# Side-chain swaps in a nanobody designed against the Era KH domain

The target was the KH type-2 domain of the GTPase Era from Staphylococcus aureus.

Target sequence: TSEEIPHAIGVNVDRMVKESEDRVHIEATIYVERDSQKGIVIGKGGKKLKEVGKRARRDIEMLLGSKVYLELWVKVQR

Starting nanobody (VHH), numbered sequentially: QVQLVESGGGLVQAGGSLRLSCAASGYTSGIIGYGWFRQAPGKEREGVAAMFFSGGLELYADSVKGRFTISRDKGKNTVYLQMDSLKPEDTATYYCAALQRLSPSKKYRHWGQGTQVTVSS

Co-folded model of the target and the binder:
Amino acid sequence: TSEEIPHAIGVNVDRMVKESEDRVHIEATIYVERDSQKGIVIGKGGKKLKEVGKRARRDIEMLLGSKVYLELWVKVQR
Amino acid sequence: QVQLVESGGGLVQAGGSLRLSCAASGYTSGIIGYGWFRQAPGKEREGVAAMFFSGGLELYADSVKGRFTISRDKGKNTVYLQMDSLKPEDTATYYCAALQRLSPSKKYRHWGQGTQVTVSS
Repeated sequence: TSEEIPHAIGVNVDRMVKESEDRVHIEATIYVERDSQKGIVIGKGGKKLKEVGKRARRDIEMLLGSKVYLELWVKVQR
Repeated sequence: QVQLVESGGGLVQAGGSLRLSCAASGYTSGIIGYGWFRQAPGKEREGVAAMFFSGGLELYADSVKGRFTISRDKGKNTVYLQMDSLKPEDTATYYCAALQRLSPSKKYRHWGQGTQVTVSS
């Protein structure tokens, strides 16, 4: 978990909506403890978060058998 | 190679609970996640819940969120679906699936045989 999403203390799926027979929209939030950790998880120019999302999207697509639009957010624990 | 066997289905009254089990056997190396699907007569199979081990990601269809919970035992060869507050609309054959990744070019999705869940009003 820390190797893929360092400093994450949890992940919540905020919304999962079937947009069509072969398409699913997923919104998920990665929680961290502090603002400084938020920058680390996102990475420079958002590159780290983008890579995490790409890998997760592919695995979810394979298991579900549907195309997936995945949006990831990083928030400090509420 | 990977065999998945579901159990725990049955007849239950609305508002009741059931716990489905999915036992994995055979060559289970490389399994990275499980899913539960369901199919009612005359309808397409739909995803109900999924879990991926890395990152602890759990997904639920909106129709079951808050009522169903996916989990697995410590041996990691059995995955569960706890179904609470059941409704007649949950009536379906429930299937377990496993996603196995052996290499970047060898990915497999395996299916169980299904277990029937019937929720009466």

All structures and outcomes described here came from computation, and none was checked in the laboratory.

## Mutant 1: L99E

Swapping L to E at position 99 scored far below the starting design. In CDR3, L99 had rested against target D59, M62 and L63, whereas the mutant could not be placed reliably. A carboxylate was probably ill suited to nonpolar surroundings beside an aspartate.

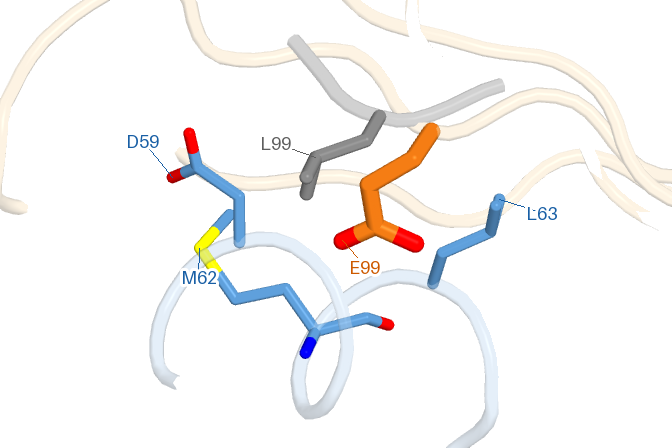
The L99E swap (old side chain gray, new orange) with target D59, M62 and L63 (blue). Each close-up shows one of several predicted models, with close polar atoms joined by dashes; only those that persist from model to model count as bonds in the text.

## Mutant 2: Y34F, L57F, L99F, Y108D

A mutant combining Y to F at position 34, L to F at positions 57 and 99, and Y to D at position 108 was predicted to bind far worse than the starting design. No dependable binding mode emerged. Phenylalanine may have crowded the sites where L57 met target I60 and L99 met the same helix, but no swap was isolated.

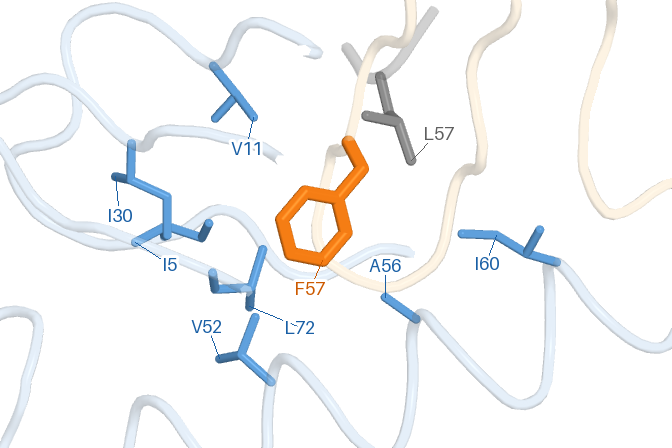
The L57F swap with target residues including V11, A56 and I60.

## Mutant 3: G55D

G to D at position 55 scored about level with the starting design and was not kept. This CDR2 glycine had grazed target T1 and V11. Aspartate only brushed target I5, V11 and A56, which offered its charge no partner.

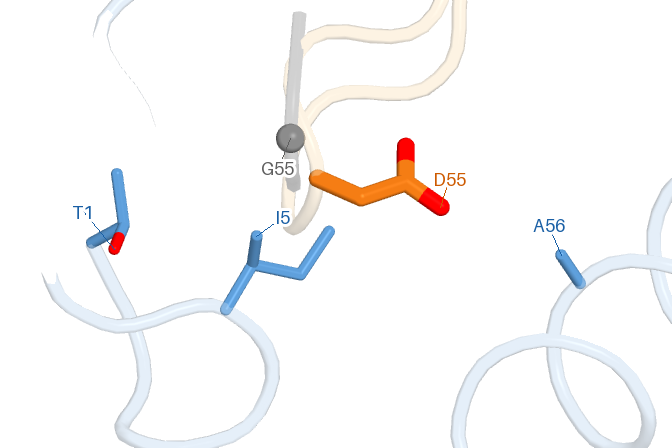
The G55D swap with target T1, I5 and A56.

## Mutant 4: G55M

With G to M at position 55, the nanobody was predicted to bind far better than the starting design. Methionine nestled against target I5, V52, A56 and L72, and binder R109 gained a hydrogen bond to the backbone of target M62. The flexible, nonpolar side chain apparently filled a hydrophobic recess that glycine and aspartate left largely unused. This mutant became the working design.

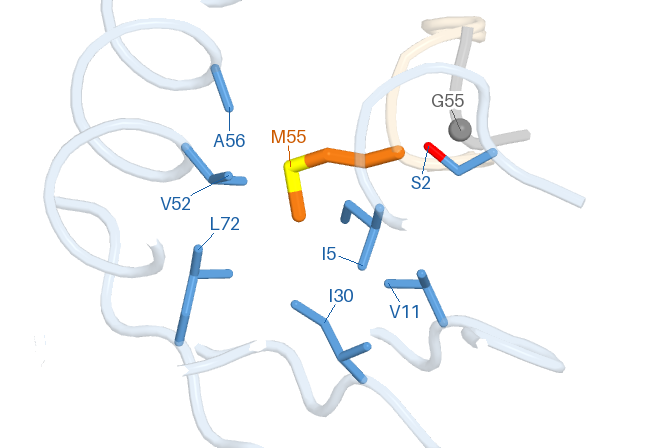
The G55M swap with target residues including I5, V52, A56 and L72.

## Mutant 5: S54R

S to R at position 54 left predicted binding essentially unchanged, so the working design kept serine. Where serine had skimmed the target loop from S2 to I5, arginine made backbone hydrogen bonds with S2 and E4 and a salt bridge with E4. Repulsion from nearby target R55 may have offset these gains.

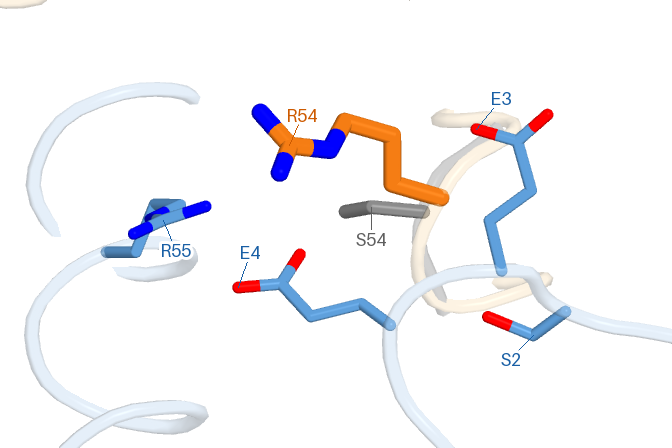
The S54R swap with target S2, E3, E4 and R55.

## Mutant 6: L59G

The swap of L to G at position 59 scored far below the working design. This CDR2 leucine had covered target strand residues V13, M16 and I26, while glycine retained only a faint contact with V13. Binder M55 also lost target L72, and binder L57 traded target I60 for V11, suggesting that L59 helped seat its neighbours.

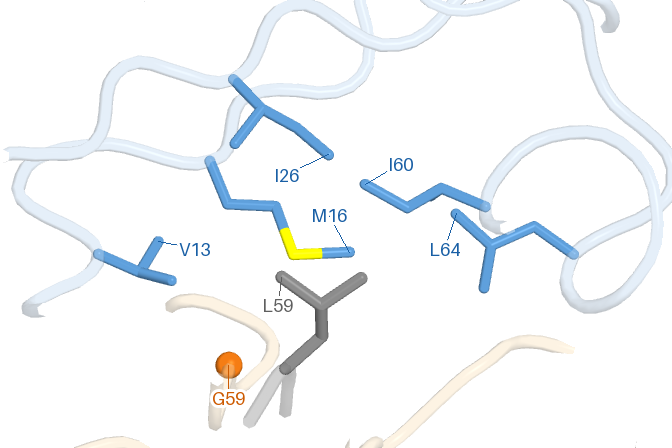
The L59G swap with target residues including V13, M16 and I26.

## Mutant 7: Y34Q

Y to Q at position 34 scored on a par with the working design and was set aside. Both side chains at this CDR1 position made only marginal contact with target L63.

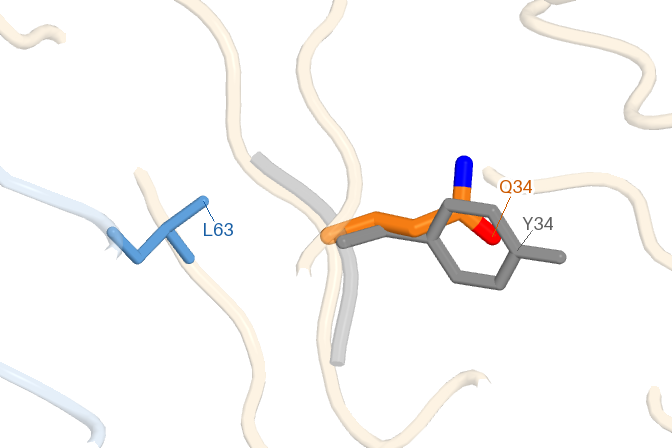
The Y34Q swap with target L63.

## Mutant 8: A50P, F52I, L57R, E58H

Predicted binding was far worse than for the working design with A to P at position 50, F to I at 52, L to R at 57 and E to H at 58. Binder position 57 exchanged nonpolar contacts with target V13 and I60 for a salt bridge with E4. The nanobody shifted, and although its P50 reached target M16, its L59 left target M16 and I26. Disrupted hydrophobic packing was a plausible cause, though no single swap could be blamed.

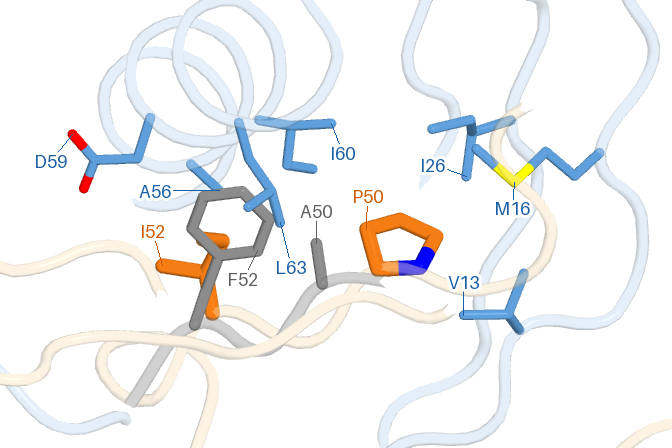
The F52I and A50P swaps with target residues including M16, D59, I60 and L63.

## Mutant 9: L57V

L to V at position 57 scored far below the working design. Leucine had spanned target V13 and I60. Valine met target V11 instead, and binder M55 lost target L72. Hydrophobicity alone seemed insufficient without leucine's reach and shape.

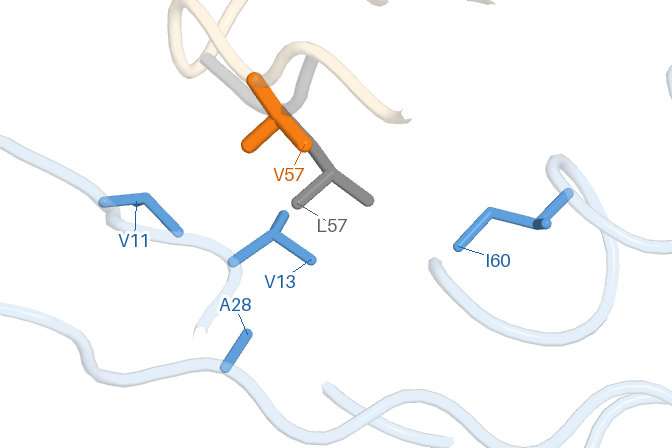
The L57V swap with target V11, V13, A28 and I60.

## Mutant 10: I32T, F53H, S54R, L99V

Together, I to T at position 32, F to H at 53, S to R at 54 and L to V at 99 scored above the working design. T32 added a hydrogen bond to target D59, H53 lightly touched target S2 and E3, and R54 formed a salt bridge with target E4. V99 kept target M62 and L63 but gave up D59, while binder K76 paired with target E3.

Better polar matching of the acidic surface may have helped, although credit could not be divided and R54 alone had earlier been neutral. All four swaps entered the working design.

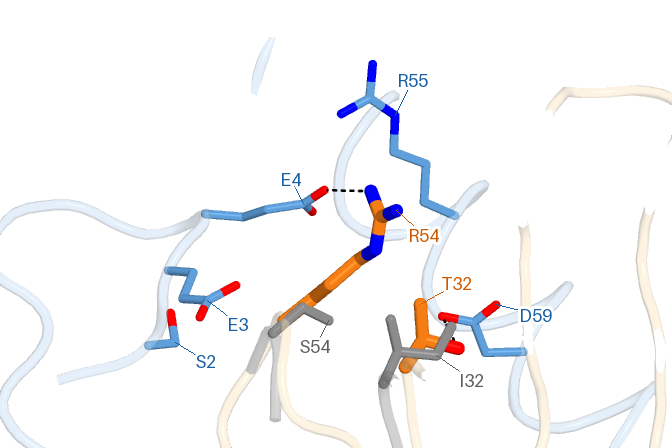
The S54R and I32T swaps with target S2, E3, E4, R55 and D59.

## Mutant 11: F52V

The mutant with F to V at position 52 was predicted to bind worse than the working design. The CDR2 ring had lain across target D59, I60 and L63, of which valine reached only I60. New contacts from binder A50 and L59 apparently did not replace that coverage.

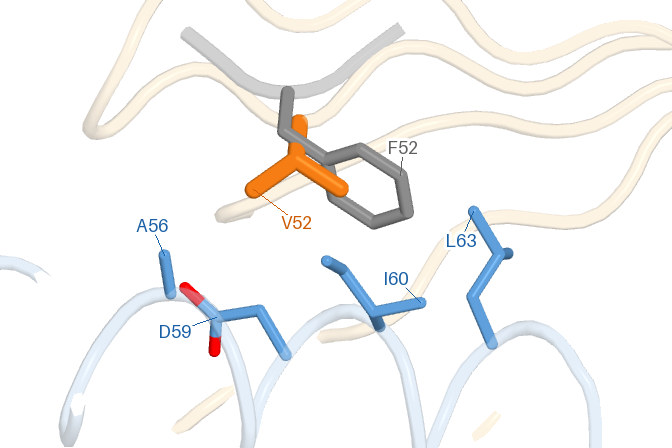
The F52V swap with target A56, D59, I60 and L63.

## Mutant 12: E58L

E to L at position 58 scored much like the working design and was not adopted. Either residue merely grazed target V13, so the added hydrophobicity probably had little to engage. Binder K76 lost its salt bridge with target E3 without evident cost.

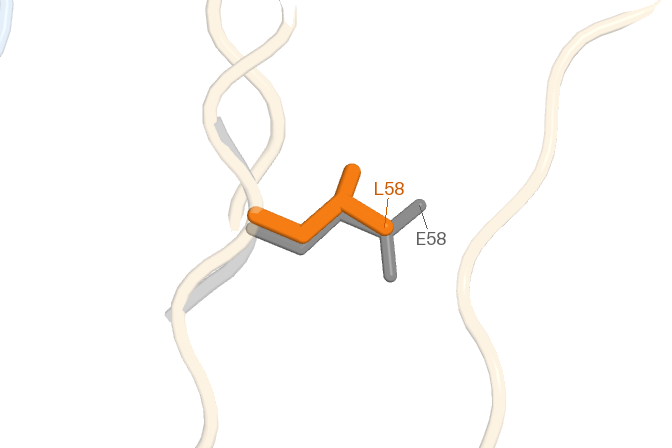
The E58L swap, with no target residue near enough to draw.

## Mutant 13: F52Y, R54Y, L57M, A98F

Combining F to Y at position 52, R to Y at 54, L to M at 57 and A to F at 98 gave a mutant that scored below the working design. Y52 hydrogen-bonded to target D59 but left L63, and Y54 lacked the salt bridge to target E4. M57 preserved leucine's partners, and F98 made no lasting target contact. Binder T32 also lost hold of target D59, so the combined losses may have outweighed the new contacts.

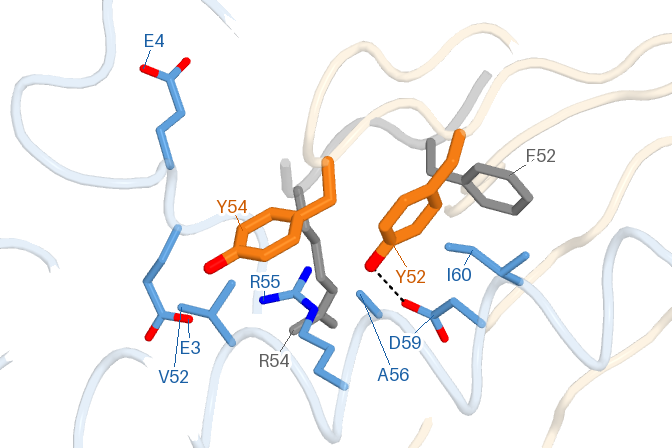
The R54Y and F52Y swaps with target residues including E4, R55, D59 and I60.

## Mutant 14: G35E

After a swap of G to E at position 35, the nanobody was predicted to bind far worse than the working design. This CDR1 glycine had sat just within reach of target L63, and the mutant yielded no reliable complex. Both bulk and charge were plausible liabilities beside that leucine.

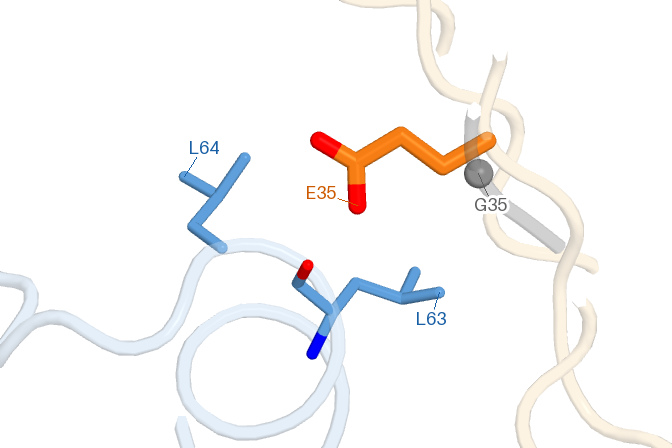
The G35E swap with target L63 and L64.

## Mutant 15: G35A

G to A at position 35 scored below the working design. The added methyl group pressed against target L63, but binder F37 lost its contact there. Glycine may have left the room that this leucine needed to meet the framework.

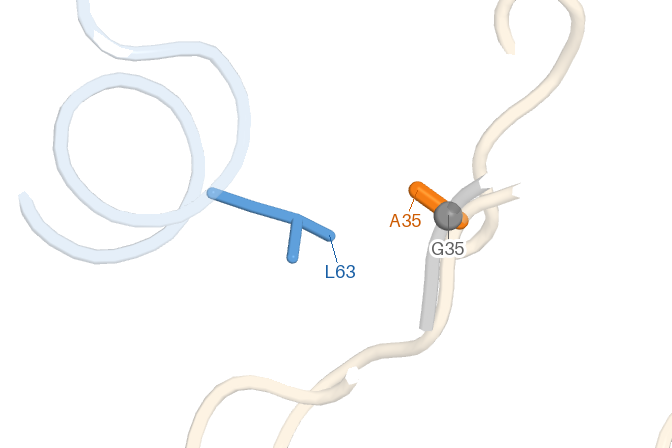
The G35A swap with target L63.

## Mutant 16: G35W

The mutant carrying G to W at position 35 scored far below the working design. Glycine's slight contact with target L63 gave way to an uncertain placement of the nanobody, consistent with a space too tight for an indole ring.

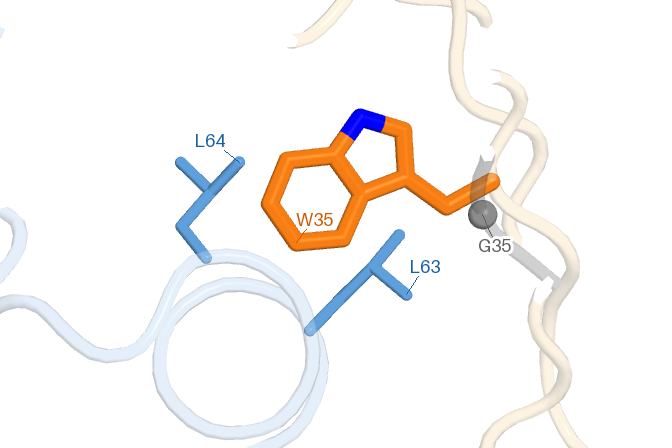
The G35W swap with target L63 and L64.

## Mutant 17: Y34H, G35S, F52P, Y108D

With Y to H at position 34, G to S at 35, F to P at 52 and Y to D at 108, predicted binding was far worse than for the working design. S35 hydrogen-bonded to the backbone of target L63, but binder F37 again lost that leucine. P52 lacked the ring's contact with target D59, while H34 and D108 stayed peripheral. Earlier mutants made positions 35 and 52 likely contributors, without establishing their shares.

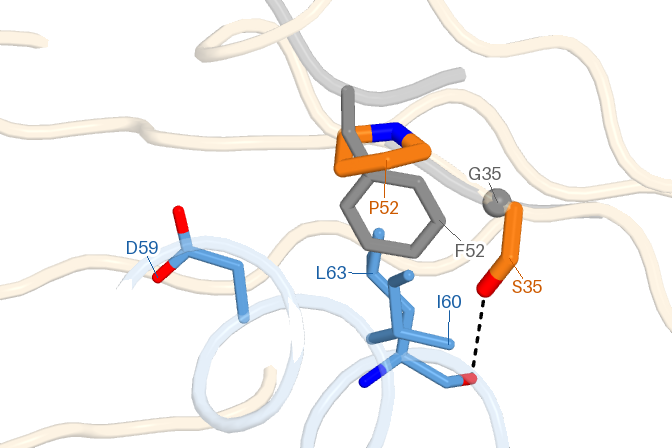
The F52P and G35S swaps with target D59, I60 and L63.

## Mutant 18: Y34Q

Y to Q at position 34, now made in the background of mutant 10, scored above the working design and was kept. Glutamine, like tyrosine, only brushed target L63, and binder T32 lost its close packing against target D59. The contacts explained neither the gain nor the difference from mutant 7.

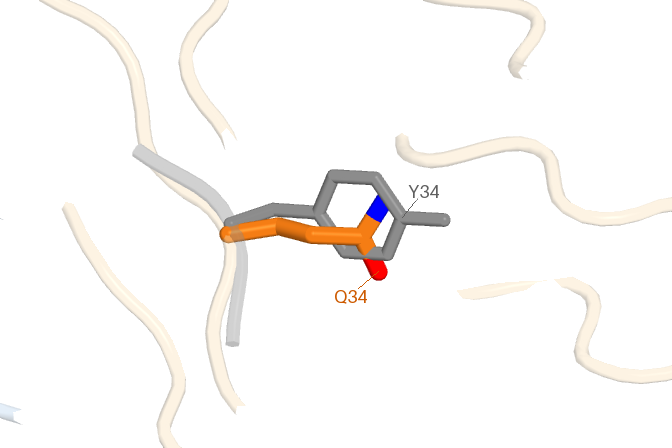
The Y34Q swap, with no target residue near enough to draw.

## The design carrying I32T, Y34Q, F53H, S54R, G55M and L99V

Mutant 18 was the best overall. It had a confidently modelled interface and was predicted to bind far better than the starting nanobody.

Final sequence: QVQLVESGGGLVQAGGSLRLSCAASGYTSGITGQGWFRQAPGKEREGVAAMFHRMGLELYADSVKGRFTISRDKGKNTVYLQMDSLKPEDTATYYCAAVQRLSPSKKYRHWGQGTQVTVSS

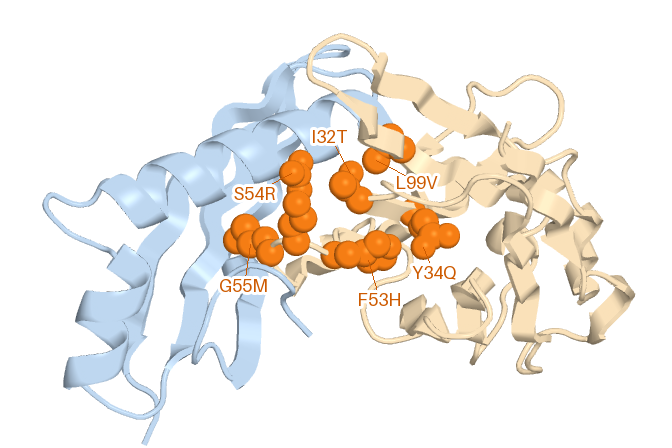
The whole final complex, with the target pale blue, the binder pale orange and side chains differing from the start as orange spheres.

The predictions favored a hydrophobic core built from CDR2. It comprised a long, flexible M55 reaching target I5, A56 and L72, an aromatic F52 across the target helix, and leucine-sized residues at binder positions 57 and 59 over target V13, M16, I26 and I60. Around target M62 to L64, the preferred arrangement had nonpolar binder F37 and V99, backbone hydrogen bonds from binder R109, and glycine at position 35.

Polar partners appeared to suit the acidic edge, with binder T32 at target D59 and binder H53 and R54 along target E3 and E4, although these improved the prediction only as a group with V99. Binder Q34 was favored only in the later background. The predictions argued against shrinking binder positions 52, 57 or 59, placing a negative charge at 99, or adding a side chain at 35.